# Tuning a minibinder against the UPF0215 protein DRJ66_00040

The surface this binder covers is a largely hydrophobic patch of strands and helices, edged by charged side chains and a loop tryptophan. It belongs to the UPF0215 protein DRJ66_00040 from a Thermoprotei archaeon. The binder has 65 residues and three helices.

Target sequence: MKVLGVEDGSFIPRVSRKCLLAGVLMDDLRIENVFIRVITVDGMDVTEKVLDIIKECKDVDIILSGGITFAGFNVLNPFKIYEETNVPVIIISRKRPNNKAVYRALVRHFEDWRIRWSIINRLGEPVPVLNWRDGVTLYIELVGIGLENALEIVDSLTLWGKRPEPLRVASLIAKGLSRIMEVKNASSHIA

Starting binder: SDEKVMKKVLKFAAKVALQVPDEESFEKKLKERKKDFEKILDEFGITEEEFKKILEKLKKLLEEN

The predicted pose of the binder on its target:
């Protein structure tokens, strides 16, 4: 089973205009390929970047995402991904999303808030999975796959604590590369 | 080409990520002693200069506009 995990990198609020996006394609627990793209902070281009990664892959069975918002309020559209590729999307988080706070932030700060909110609202409330691992609650949202099958897939990919490997590796790459570039600049100022 | 070097750098980063449990450990491994880092880069066919070039390319892409 080939699973593509997607995660964003770090960015400096109110300063950064761009952010890294990492995609990690795993065949079971083996890394098959790694992808880097650039997304716009508070933009709406993450869906097209993920679709572009999928097109570069020969075969992807599942998209795994650590959330629906990237680089601030860049909103992934899992329905468009599923409709265009027939690849199911699993969105998981260890923190309960606050959709009321997201709604308020979107209305206050984005002229296109209706488009962004329509995706989040269509997903609805995430499903809490109590006592997932070591008493941790997992929050899950699904497009194109049932809950039982999604949990089997996520469990089979989880080696280190509570995060499945495609997301853990993608997060380390995206955030690690972002940090190395920031730390190198800081070292130039101090040293 | 820069595209081929980028793929090597990404595969290197992924192999490091598989060996560590967290972000702090990942960063420490990448910053570790210069001799060890150069040996690992050499195994992937990457020079230190090429690695720095890729990091600068990513930085420029992030600062575009």

All structures and outcomes here are computed, not measured in an assay. Each candidate is made from and compared with the working design, the best so far. Residues are the binder's unless marked as the target's.

## 1. V20I and L58A

Loop residue V20 makes a backbone hydrogen bond to target R168, and L58 in helix 3 rests on target M181. The variant shows a large predicted loss in affinity. It has no reliable pose, so the cause is uncertain, though alanine may leave a hydrophobic gap.

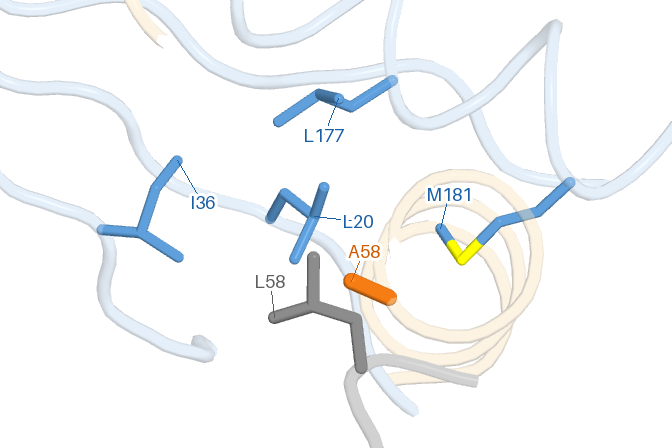
L58A, laid onto the earlier pose near target L20 and M181, with the old side chain gray, the new one orange and the target's residues blue. Only one of the repeated predictions is pictured each time, with dashes for its possible hydrogen bonds; a bond that most other predictions lack is treated as absent in the text.

## 2. A17W and V20M

A17 in helix 1 touches target V169 and L172, and its backbone, like that of V20, bonds to target R168. The computed call is far worse. The binder cannot be placed with confidence; tryptophan may simply be too bulky here.

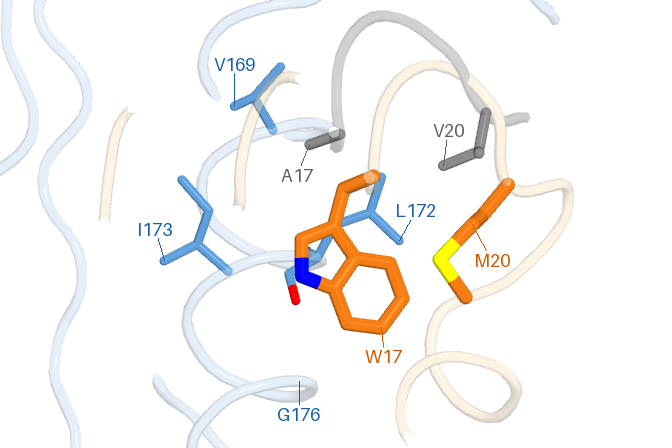
A17W and V20M with target V169, L172 and I173.

## 3. L10I and E23W

L10 in helix 1 lies on target strand residues V34, F35 and I36, while E23 in helix 2 meets target L172 and K175. The pair is predicted to be strongly affinity-lowering. No dependable pose emerges. Isoleucine's lower helix propensity or tryptophan's size could be responsible.

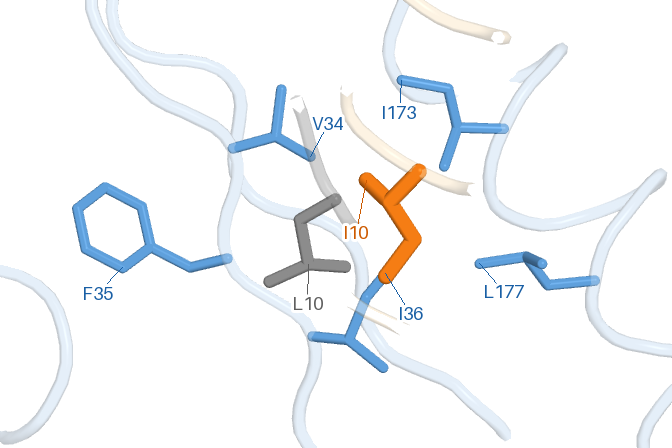
L10I with target V34, F35 and I36.

## 4. A14L and L18M

A14 and L18, a turn apart in helix 1, both contact target I31. All told, this variant is expected to bind far more weakly. Its placement is uncertain, but crowding at position 14 is plausible, as is a poorer fit for flexible methionine.

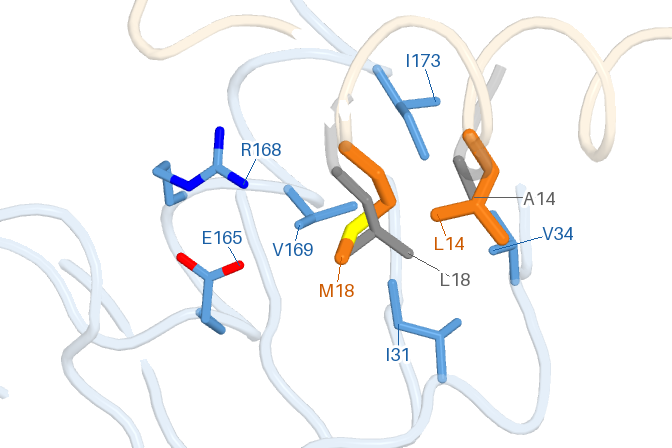
A14L and L18M with target I31, V169 and I173.

## 5. K7L and L58M

K7 in helix 1 forms a salt bridge with target E56 and hydrogen bonds to the target's N33 and V34 backbone. L58 touches target M181. The prediction is a loss in affinity. There is no trustworthy pose, but leucine cannot make lysine's polar contacts, which may contribute.

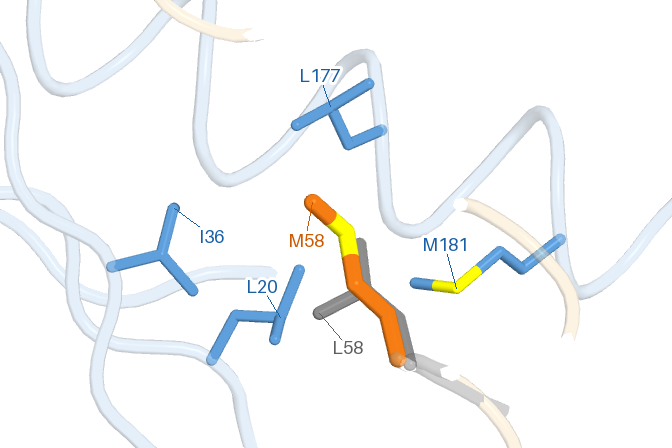
L58M with target L20, L177 and M181.

## 6. E27Q and L62E

E27 in helix 2 forms a salt bridge with target R179, and L62 in helix 3 covers target K18, C19 and L20. The computed call is far better, and this becomes the working design.

Both new side chains only graze the target. In helix 1, K11 gains a hydrogen bond to the target E32 backbone, A14 reaches target I173 and K15 meets target I31. K7 loses its hydrogen bonds to target N33 and V34, and L10 leaves target F35. The gain may reflect this reseating, since the local contacts do not explain it.

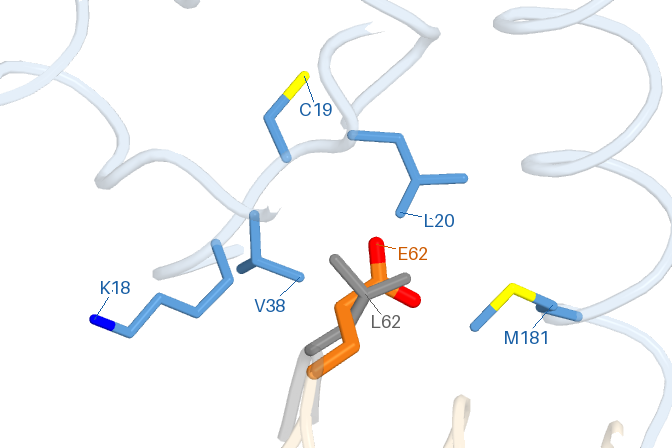
L62E with target K18, C19, L20 and M181.

## 7. K15E and Q27E

K15 lies against target I31, while Q27 just brushes target R179. The variant is predicted to be affinity-enhancing, and both substitutions carry forward. E15 keeps the contact with target I31, and E27 recovers its salt bridge, although K11 loses its hydrogen bond. The restored charge pair is a likely contributor, but neither substitution is tested alone.

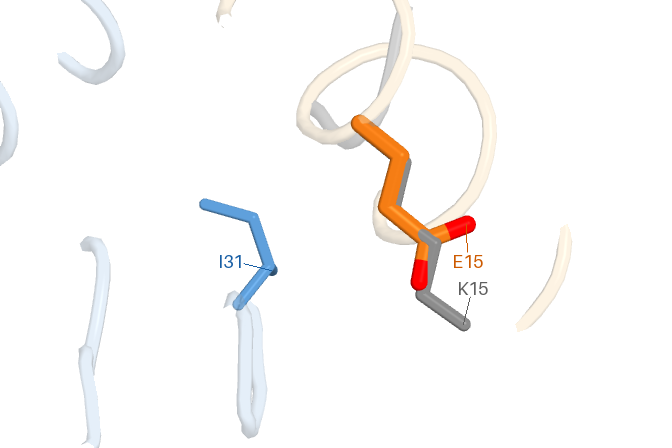
K15E beside target I31.

## 8. V20F and E64I

V20 supplies a backbone hydrogen bond to target R168, and E64, near the C terminus, scarcely reaches target K18. Overall, the modelled variant binds much more weakly. F20 loses that bond, I64 finds no lasting partner, and A14 and E62 lose target I173 and V38, respectively. A bulky ring may disturb the loop, and isoleucine probably leaves nonpolar surface exposed.

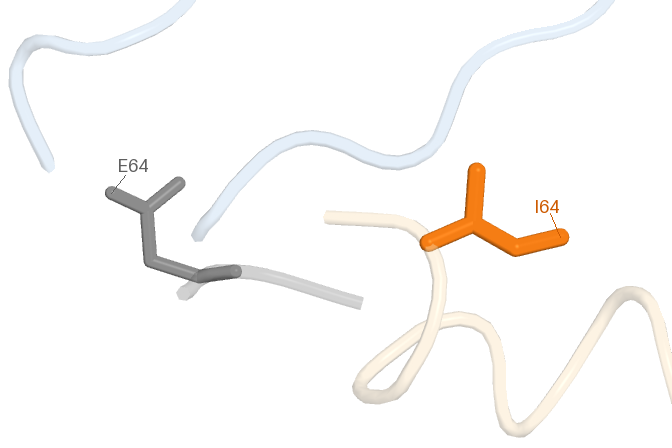
E64I, with the old binder laid onto the new pose and no target residue close enough to draw.

## 9. A17L and E23M

A17 touches target V169 and bonds to target R168, while E23 rests on target L172. Predicted affinity is essentially unchanged, so the working design stays.

Both positions keep these contacts, and L17 adds target L172. The pose shifts, bringing F44 onto target L177 and I180 and bonding the V20 backbone to target W160. However, A14 loses target I173, F26 loses target L172, and P21 loses its backbone bond to target R168. The gains and losses may cancel.

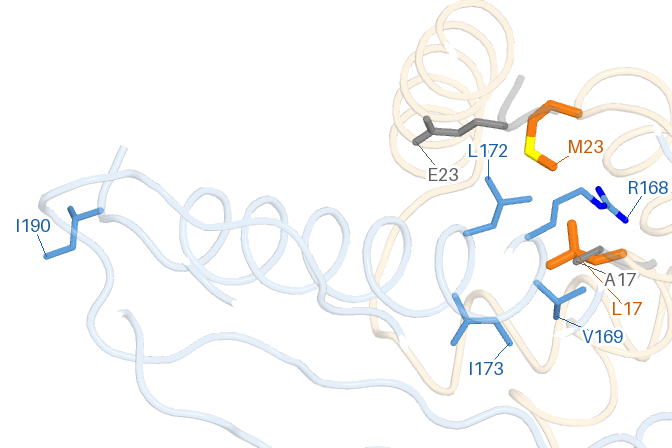
A17L and E23M with target R168, V169 and L172.

## 10. Q19E and S25D

Q19 in helix 1 skims target W160, and S25 in helix 2 has no consistent target contact. The computed call is no real difference, and neither substitution is kept. Both positions remain peripheral, which probably explains why the added charges matter little, even as E62 picks up target M181.

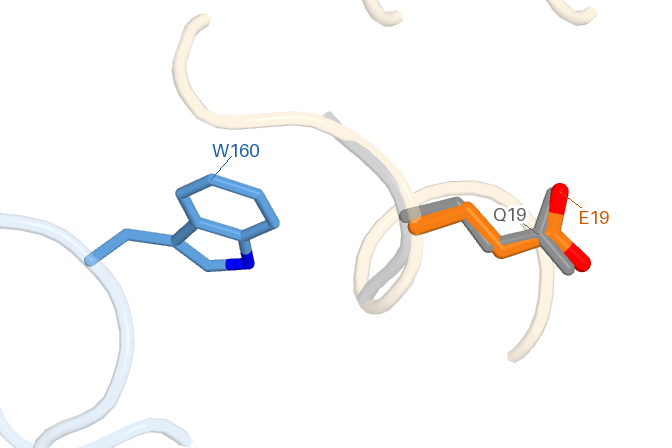
Q19E near target W160.

## 11. K7Y and P21E

K7 pairs with target E56. Loop residue P21 sits against target W160, with its backbone bonded to target R168. The variant is predicted to be sharply affinity-lowering. Y7 touches target N33 but cannot form the salt bridge, and E21 keeps target W160 without the backbone bond. A14 and L18 also lose contacts. Both lysine's charge and proline's rigidity may matter.

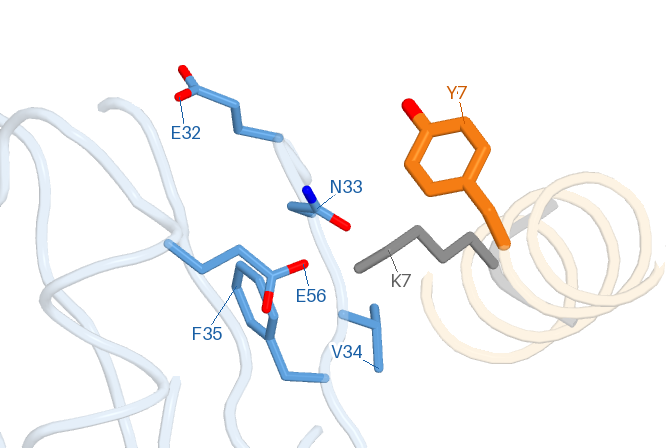
K7Y with target N33, V34 and E56.

## 12. L18V and E62K

L18 nestles among target M26, I31 and E165 and makes a backbone bond to target W160. E62 touches target V38. All told, the variant is expected to bind far more weakly. In a shifted pose, V18 retains only target I31, and K62 has no stable contact. Valine is probably too short, and lysine may be repelled by target K18.

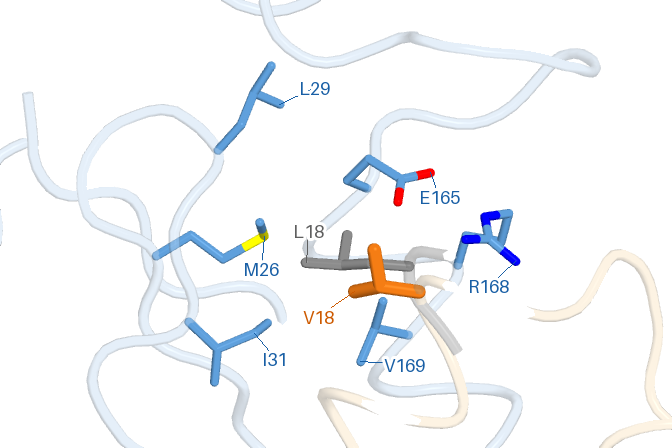
L18V with target M26, I31 and E165.

## 13. L61E and E62L

In helix 3, L61 now has no persistent target contact, while E62 touches target V38. The prediction is a gain in affinity, making this the working design.

E61 meets target V38, L62 spreads across target K18, C19, L20, V38 and M181, and L58 gains target L20. Leucine plausibly suits this mostly nonpolar patch. Still, candidate 6 improves while removing the same leucine, so any benefit seems to depend on the accompanying residues.

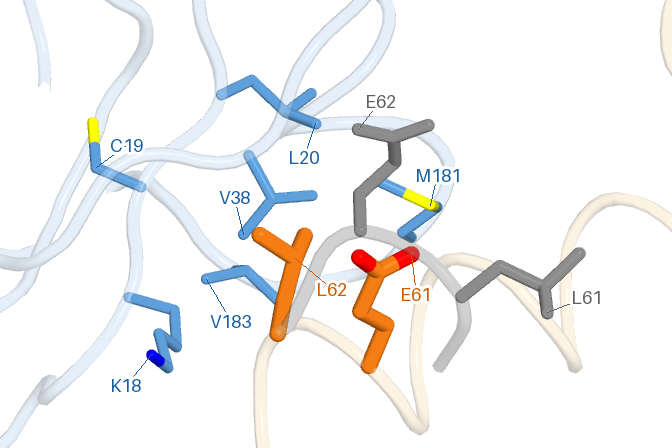
L61E and E62L with target K18, L20, V38 and M181, the old binder laid onto the new pose.

## 14. Q19L and K59Y

Q19 lightly touches target W160. K59 in helix 3 lies on target M181, bonds to its backbone and forms a salt bridge with target E182. The computed call is worse. L19 stays marginal. Y59 still touches target M181 and hydrogen bonds to target N185, which probably fails to replace lysine's polar interactions.

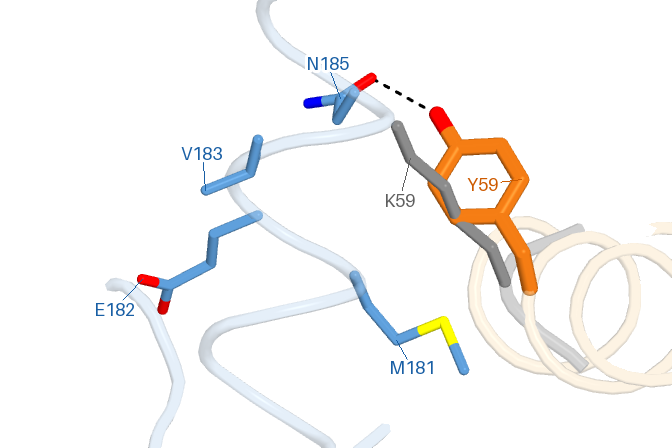
K59Y with target M181, E182 and N185.

## 15. L10I and L55K

L10 contacts target V34 and I36, while L55 in helix 3 grazes target L177, I180 and M181. The pair is predicted to be strongly affinity-lowering. I10 keeps its partners and adds target L177, but K55 only brushes target I180, L58 loses target L20 and E61 loses target V38. A charge beside this hydrophobic stretch may unsettle helix 3. L10I, shared with candidate 3, is also suspect.

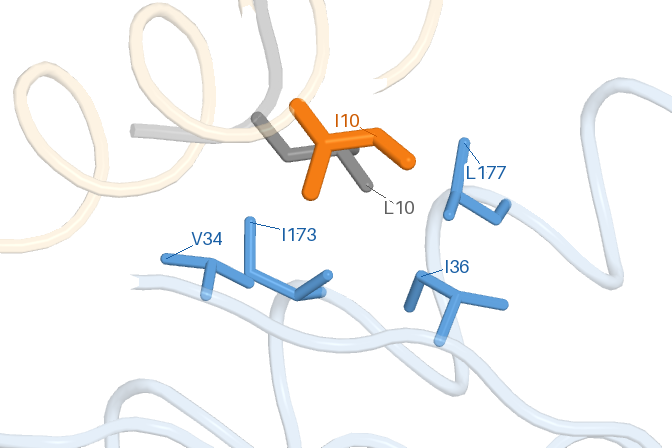
L10I with target V34, I36 and L177.

## The final design and what the target wants

Candidate 13 is the overall best, predicted to bind far better than the start and with a confidently modelled interface. Because positions 27 and 62 revert, its only net substitutions are K15E and L61E.

Final binder: SDEKVMKKVLKFAAEVALQVPDEESFEKKLKERKKDFEKILDEFGITEEEFKKILEKLKKELEEN

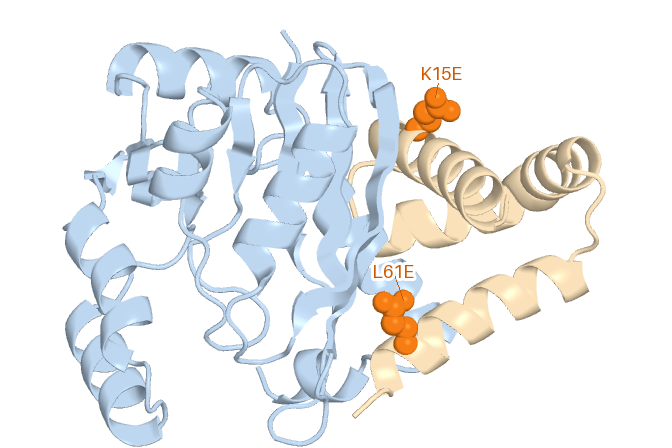
The final complex, with the target pale blue, the binder pale orange and the K15E and L61E side chains as orange spheres.

Every candidate pairs substitutions, so preferences at single positions are inferences. The predictions favor a hydrophobic helix 1 face, with L10 on target V34 and I36, a small A14 against target I31 and I173, and L18 reaching target M26. In helix 3, they favor L58 and L62 over target L20 and M181. The V20 and P21 loop should keep its backbone bonds to target R168.

Around this core, the predictions favor complementary charges: K7 with target E56, E23 and E27 with target R179, and K59 with target E182. Glutamates at 15 and 61 are favored together. They disfavor shortening the core leucines, placing isoleucine at 10, adding bulk at 14 or 20, putting tryptophan at 17 or 23, removing the paired lysines, and introducing lysine at 55 or 62.